Side-chain changes in a minibinder for a fungal lipid transfer protein

The starting design is a 63-residue minibinder modelled against strands and loops of the phosphatidylglycerol/phosphatidylinositol transfer protein from Agaricales.

Target sequence: MKFAATSAVFFSLAGLVASATIAKRNCPQAARFGGLSAFPVTVSPGDFNTQSITVSVNLNCPIEQFGIVPQFLDYTIEVPEASNNGHEQPIVLARRTFNFVPGTIQPTDEFTTQVPHAPFFAGAPYNIVLNMVYPINGTDGSSVLVEGGVSFPITIDA

Starting binder: MDLPPNMLAVPNPENPGRPFLIGPIDPDADEAAVYAVEPDGRARYLDAREETDAERAAFRRRR

A model of the two together, with the target as the first chain:
Amino acid sequence: MKFAATSAVFFSLAGLVASATIAKRNCPQAARFGGLSAFPVTVSPGDFNTQSITVSVNLNCPIEQFGIVPQFLDYTIEVPEASNNGHEQPIVLARRTFNFVPGTIQPTDEFTTQVPHAPFFAGAPYNIVLNMVYPINGTDGSSVLVEGGVSFPITIDA
Amino acid sequence: MDLPPNMLAVPNPENPGRPFLIGPIDPDADEAAVYAVEPDGRARYLDAREETDAERAAFRRRR
Repeated sequence: MKFAATSAVFFSLAGLVASATIAKRNCPQAARFGGLSAFPVTVSPGDFNTQSITVSVNLNCPIEQFGIVPQFLDYTIEVPEASNNGHEQPIVLARRTFNFVPGTIQPTDEFTTQVPHAPFFAGAPYNIVLNMVYPINGTDGSSVLVEGGVSFPITIDA
Repeated sequence: MDLPPNMLAVPNPENPGRPFLIGPIDPDADEAAVYAVEPDGRARYLDAREETDAERAAFRRRR
């Protein structure tokens, strides 16, 4: 009785309240590469009504708090490494340049495309993965391009 | 309502029937994103934070 009720209720409430409080203009380290989303979250290649997907990334925290100003945004569809026993290659969804305009409020990248007719496996877990390329200072003062990113899970009806 | 897979749904008292969603951000990190579900079903990004131990366990089974 005491463990089940206490755990479920307090865990849920504490998590949501802490997250809402964190949204007070400070960007925690976890937000360094922004937040990725997609819609719809179930897509079917070759189905006129459900073959398109809109992908969006919020870049406010990377740019405004962390000085991460991406030059390239590479979007793929991937099976997570832990589930990729068939060694499926990442499937390119989009390769985009990003040009930050100083002063932009809530900088975002968003696009709509059709999911390609790749040989998707029924029931496999798929993510949209964003890998951004951004510069850092080299140890000699030069500019060095590095990568980092985020993912968002989707369902593919293959 | 069609929701993304591999996410935890947490009750949203301000909008019954449209939970908050918590999901992994990066397969190589113990960090999660928090989303609100909009009336049209879109997941709107709200925040990111460290995963709790329970969240990490749940996501590992789904990865």

The binder's N-terminal loop lays D2, P4, P5 and M7 across target V41, T42 and F152 to I154. Binder I25 touches target V150 and pairs backbones with S151, while binder E31 forms a salt bridge with target R32. From the binder's strands, Y35 and A43 meet target F152, R42 meets F39, Y45 covers G34, G35 and N58, and A48 rests on A30 and A31.

All structures and binding outcomes here are computed predictions, with no experimental measurements behind them. Each step makes two binder substitutions in the parent sequence, meaning the best design so far.

In step 1, I25S with D26R is a predicted gain for binding. Serine gives up the isoleucine's contact with target V150 but keeps the hydrogen bonds to S151. Where aspartate only grazed the target, arginine lies against F33 and V150, and the pose shifts. That added contact may outweigh having a positive charge near target R32. Both substitutions enter the parent sequence.

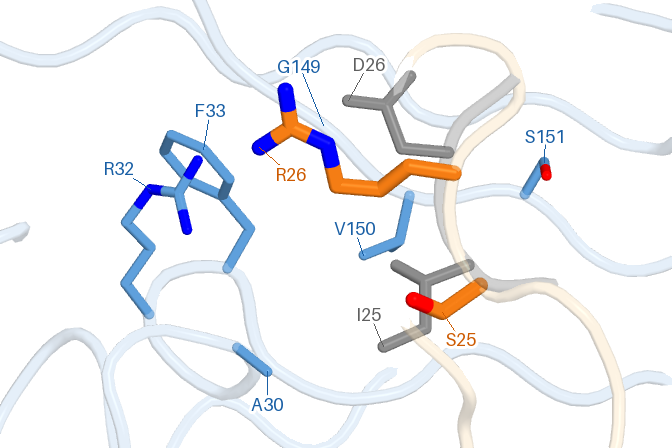
I25S and D26R near target R32, F33, V150 and S151, with old side chains gray, new ones orange and target residues blue. Here and below, any dashes link polar atoms that lie close in one sampled model; the description keeps to bonds found in a majority of the models.

Step 2 combines L3R and L46E, which in terms of predicted binding is a large setback from the parent sequence. L3 only brushed target V41, and L46 had no consistent contact. The variant cannot be placed reliably on the target, and those sparse contacts do not explain why.

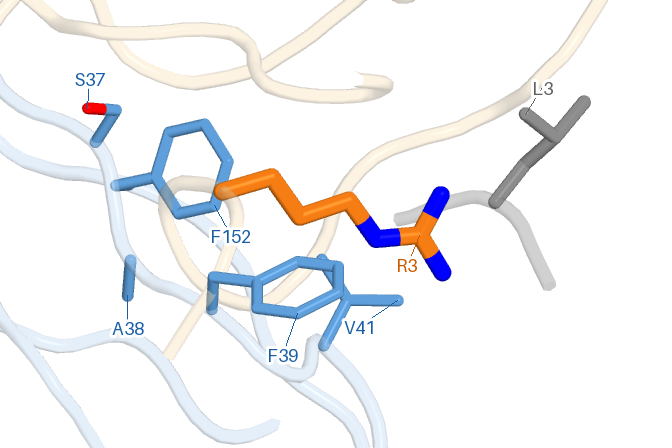
L3R near target F39, V41 and F152, with the variant overlaid on the parent's pose.

Step 3 makes S25P and R26D, and the variant's predicted affinity seems far lower than the parent's. No dependable binding mode emerges. Proline has no backbone NH to donate, so it plausibly disrupts the pairing with target S151, while aspartate is probably too short to replace arginine against F33 and V150.

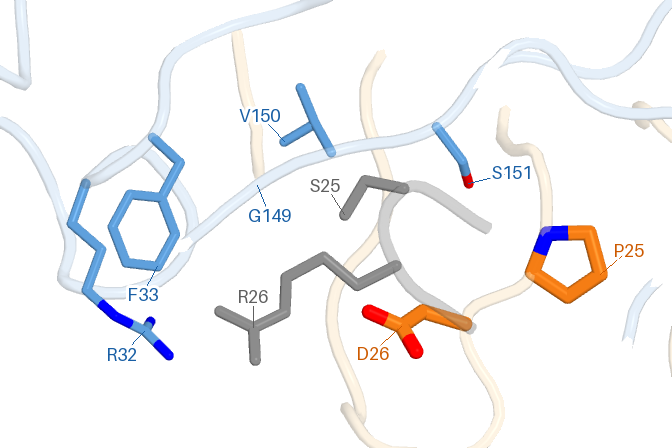
S25P and R26D near target R32, F33, V150 and S151, overlaid on the parent's pose.

For D2V with A48L, step 4, computed binding is much lower. Valine cannot make the side-chain hydrogen bonds available to D2, which bonded to target T42, and leucine may be too large where alanine fitted against A30 and A31. The variant's position is too uncertain to check either idea.

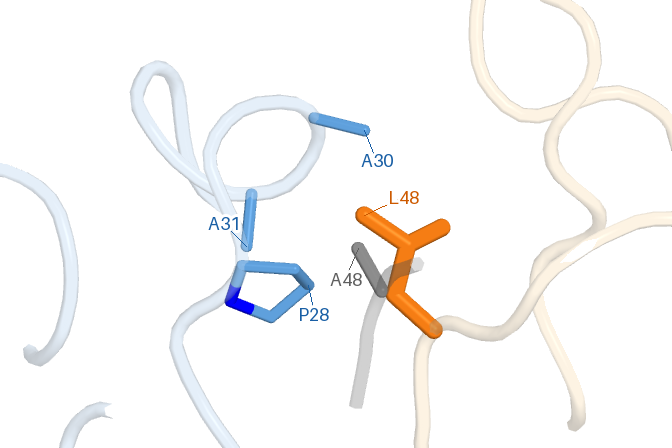
A48L beside target P28, A30 and A31.

For the R26H and Y45H variant of step 5, modelled binding deteriorates sharply. H26 keeps touching target F33 and hydrogen-bonds to R32 and the G149 backbone, but leaves V150. H45 reaches only G35, where tyrosine also covered G34 and N58. The pose shifts, and binder D2 lets go of target V41 and T42. The new hydrogen bonds apparently fail to make up for these losses.

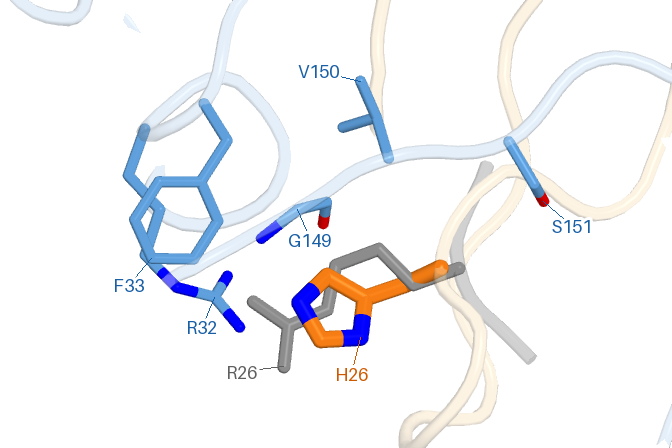
R26H beside target R32, F33, G149 and V150.

In step 6, P5A with L46K is a predicted loss for binding. Alanine loses the proline ring's hold on target P153 and I154, and position 46 stays out of regular contact. As the pose shifts, binder P4 slides from target F152 onto P153 and I154, and binder D2 leaves V41. Proline may help by both covering this nonpolar patch and stiffening the loop.

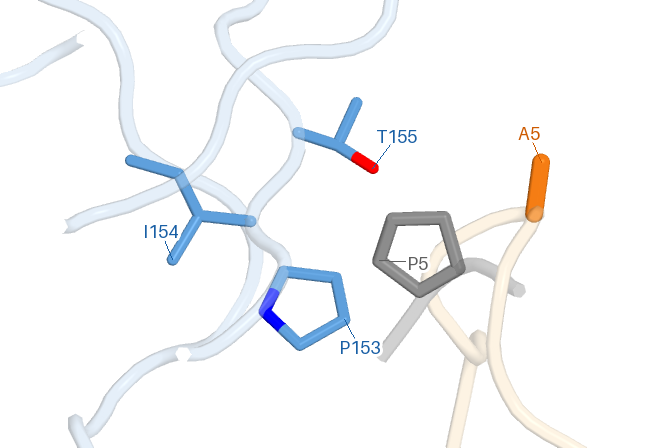
P5A beside target P153, I154 and T155.

Step 7 pairs E50R and R63H, which in terms of computed binding is neither a gain nor a loss. Position 50 skims target A30 before and after, and position 63 stays at the fringe near S83. Binder R26 loses contact with target F33, yet the outcome hardly moves. The parent sequence stays as it is.

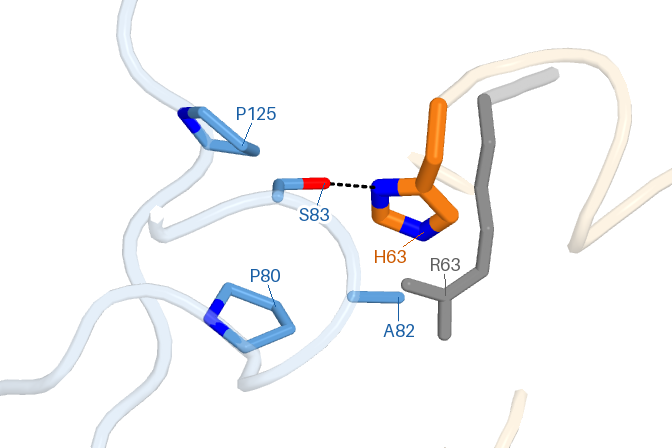
R63H near target P80, A82, S83 and P125.

Step 8 brings M7L and S25L, and predicted affinity appears about the same as the parent's. L7 covers target F152 and P153 just as methionine did. L25 keeps the S151 bonds and adds contact with A30 and V150, but the pose shifts and binder D2 releases target V41 and T42. Gains and losses may cancel, and neither substitution is kept.

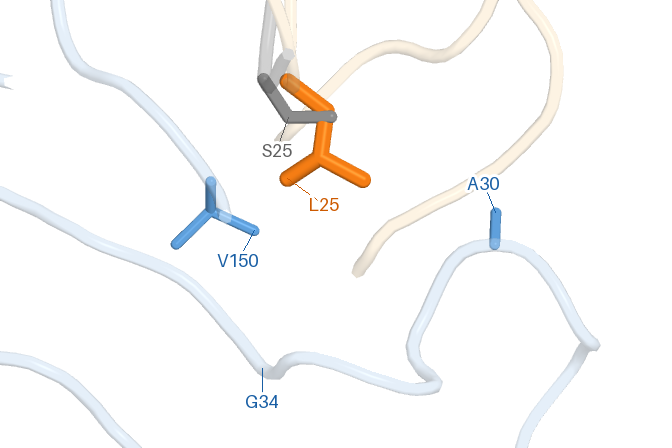
S25L near target A30, G34 and V150, with the old binder overlaid on the new pose.

For R26F with A48R, step 9, expected binding is far lower, and the model settles on no convincing arrangement. A rigid ring may not follow arginine's path along target F33 and V150. Position 48 also receives a bulky residue again, which fits the idea of limited room against target A30 and A31.

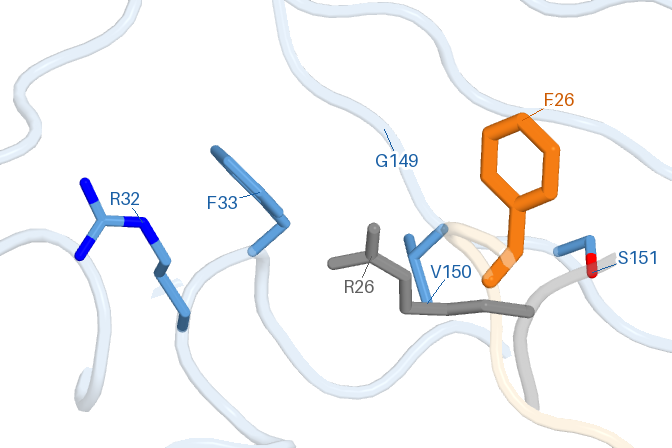
R26F beside target R32, F33 and V150.

For the S25H and R26M variant of step 10, predicted binding weakens. H25 keeps the backbone pairing with target S151, though not the additional bond, and gains V150 contact and hydrogen bonds to the A30 and G34 backbones. M26 lies against R32 and F33 but leaves V150. Removing the like-charge pairing is evidently not enough here, and the contacts give no clear cause for the loss.

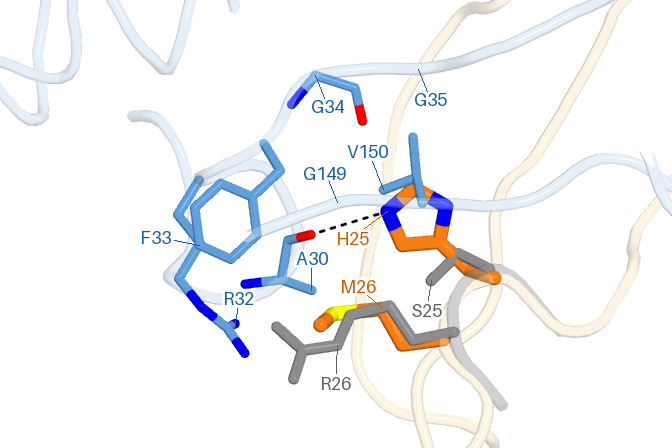
S25H and R26M near target A30, R32, F33, G34 and V150, with the old binder overlaid on the new pose.

In step 11, S25N with A43S is a gain for predicted binding. Asparagine retains both bonds to target S151 and reaches the A30 backbone with another, and the pose shifts. S43 does what alanine did in the parent, touching target F152 and bonding through its backbone to S37. The new hydrogen bond is an appealing explanation, but neither change is tested alone. Both join the parent sequence.

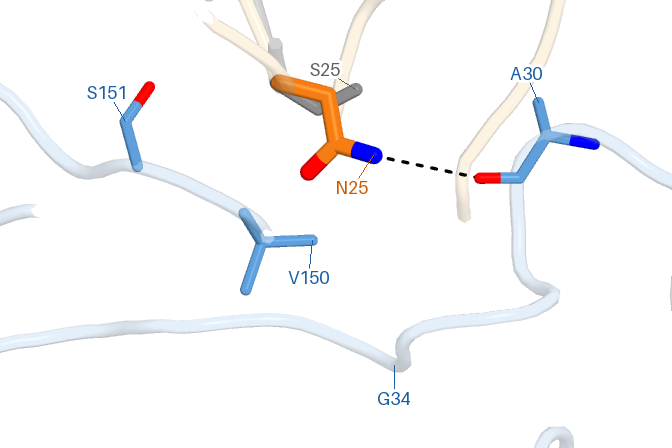
S25N among target A30, G34, V150 and S151.

Step 12 makes P5E and L46H, in terms of modelled binding a long way back from the parent sequence. Glutamate, like alanine earlier, fails to hold target P153 and I154, and binder P4 again moves there from F152. H46 finds no lasting contact. A charged, flexible residue probably suits this nonpolar patch poorly.

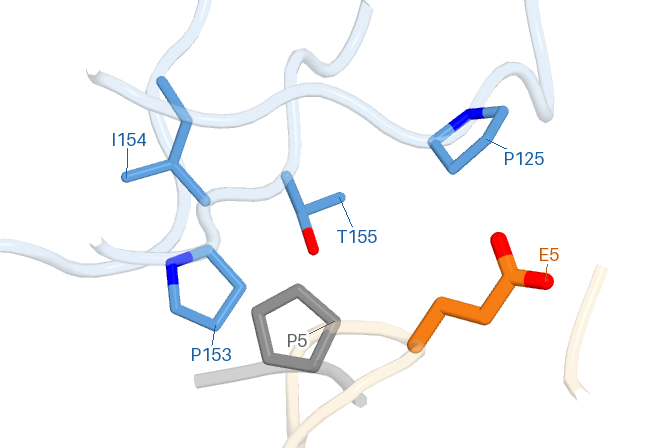
P5E near target P153, I154 and T155.

Step 13 introduces E14D and N25I, and computed affinity seems level with the parent's. Position 14 remains off the interface. Isoleucine trades the hydrogen bond to target A30 for contact with V150 while preserving the S151 bonds, and binder R26 picks up G149. So the A30 bond looks replaceable, and the serine in step 1 may have mattered less than the arginine. The parent keeps E14 and N25.

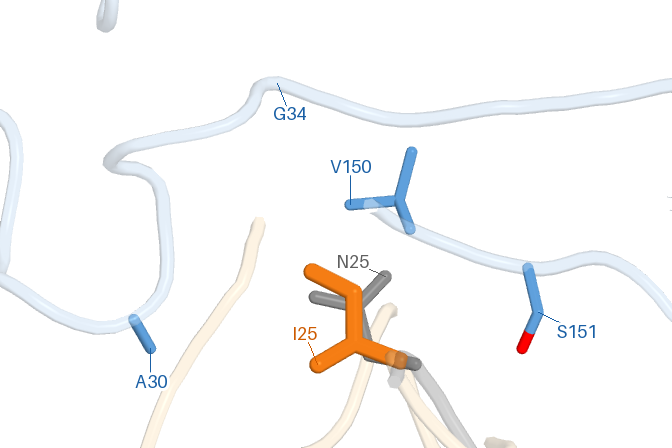
N25I among target A30, G34, V150 and S151.

For N25F with S43N, step 14, predicted binding is much lower. F25 swaps the bond to target A30 for V150 contact and keeps the S151 bonds, much as isoleucine did. N43 still touches target F152 but loses its backbone hydrogen bond to S37. That points toward position 43, although the bulk of phenylalanine could also contribute.

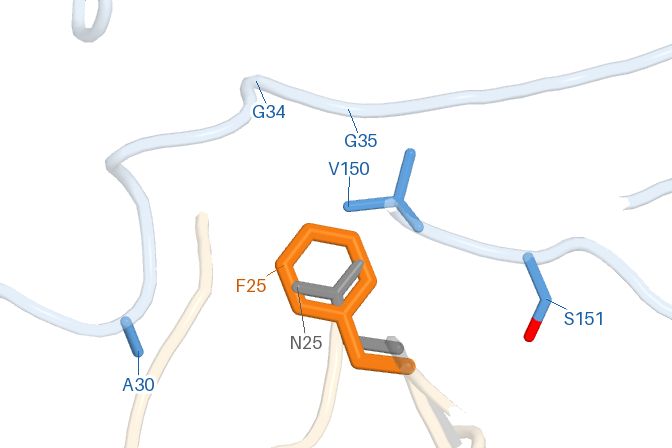
N25F near target A30, G34, G35, V150 and S151.

For the D40L and R63Y variant of step 15, computed binding falls steeply, with no trustworthy placement on the target. D40 only grazed target F39 and R63 had no stable contact in this parent, so the interface offers little explanation. D40 lies in a loop between a proline and a glycine, where aspartate often supports a turn, so the damage might be within the binder.

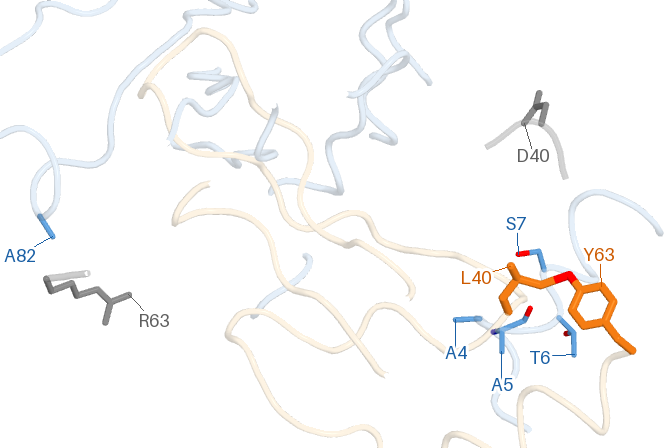
D40L and R63Y with target A4 to S7 and A82, overlaid on the parent's pose.

In step 16, L3A with N25V is a loss for expected binding. V25 exchanges the target A30 bond for V150 contact, again keeping the S151 bonds. A3 drops leucine's faint touch on target V41, while binder D2 loses V41 and T42 and binder P5 loses P153. Despite a few new contacts elsewhere, the N-terminal loop looks looser, suggesting that L3 helps position its neighbours.

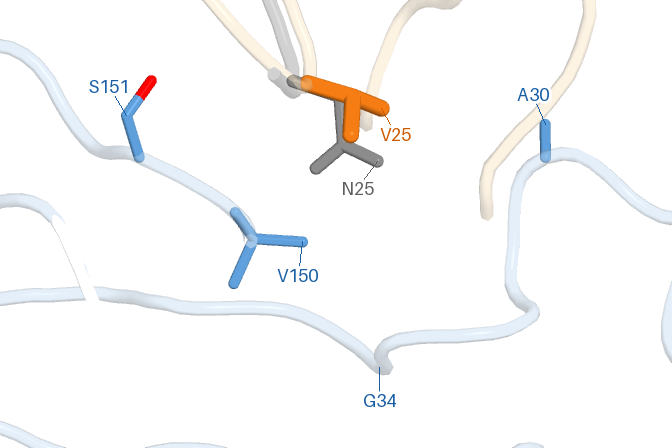
N25V among target A30, G34, V150 and S151.

Step 17 combines L46F and R49I, which in terms of predicted binding is far behind the parent sequence. The variant has no well-defined pose, although L46 made no regular contact and R49 merely brushed target A30. Every variant replacing L46 has fared worse, hinting at a structural role, but each also carries a second substitution.

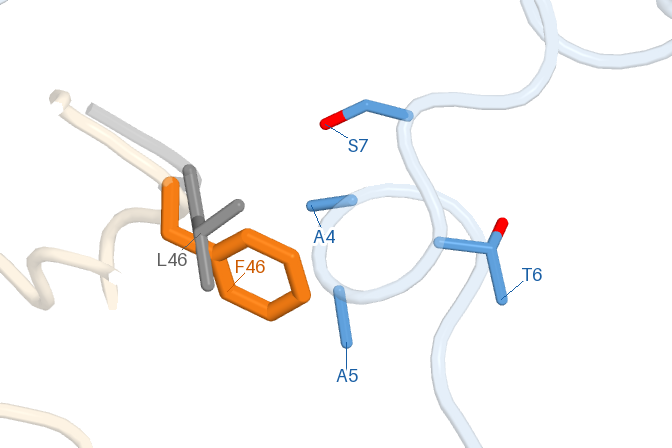
L46F with target A4 to S7, overlaid on the parent's pose.

Step 18 makes Y45N and R62E, and modelled affinity appears much lower than the parent's. N45, like histidine earlier, touches target G35 but misses G34 and N58. Position 62 only moves from grazing target A82 to grazing S83. Glycines leave backbone exposed for a broad ring to lie on, so losing tyrosine is the likelier cause.

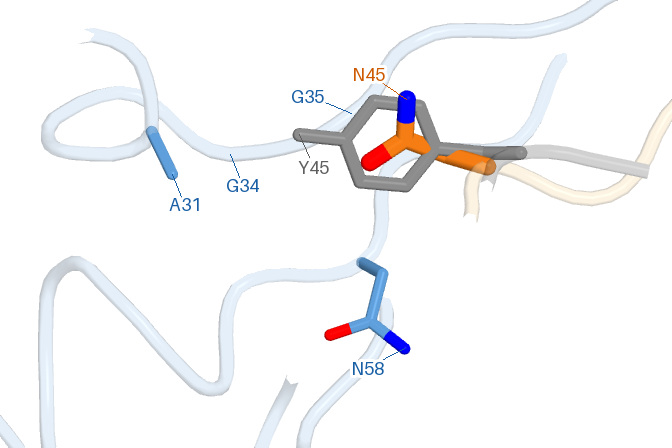
Y45N near target G34, G35 and N58.

The best design overall comes from step 11. It carries I25N, D26R and A43S relative to the start, is predicted to bind better, and has a confidently modelled interface.

Final binder: MDLPPNMLAVPNPENPGRPFLIGPNRPDADEAAVYAVEPDGRSRYLDAREETDAERAAFRRRR

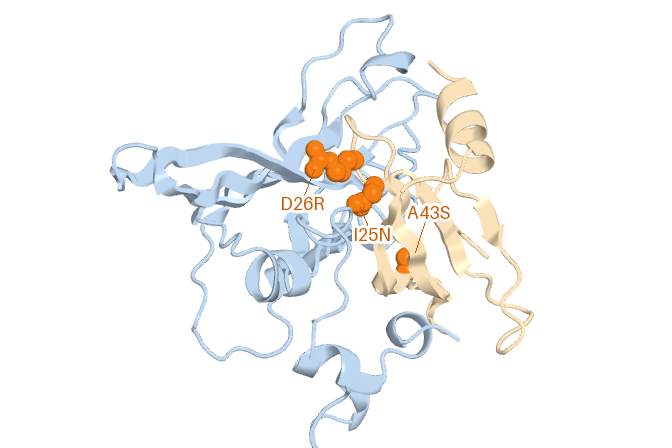
The final complex, with the target pale blue, the binder pale orange and side chains that differ from the start as orange spheres.

For this target, the predictions favor nonpolar cover over V41 and F152 to I154, supplied by binder P4, P5 and M7, with leucine apparently acceptable at 7. Binder D2 adds a hydrogen bond to target T42. They also favor backbone pairing between binder position 25 and target S151, where asparagine and isoleucine do comparably and proline is best avoided. Arginine is the preferred residue at binder position 26, along target F33 and V150, despite the nearby R32.

On the binder's strands, the predictions favor tyrosine at 45 over target G34, G35 and N58, a small residue at 43 that preserves the bond to target S37, and alanine at 48 against target A30 and A31. Binder E31, Y35 and R42 also carry contacts but are never varied. Avoid shrinking Y45, replacing P5 or enlarging positions 43 and 48, and be wary of changing binder L3, D40 or L46 just because they make little contact. Since the substitutions all come in pairs, each of these preferences is an inference.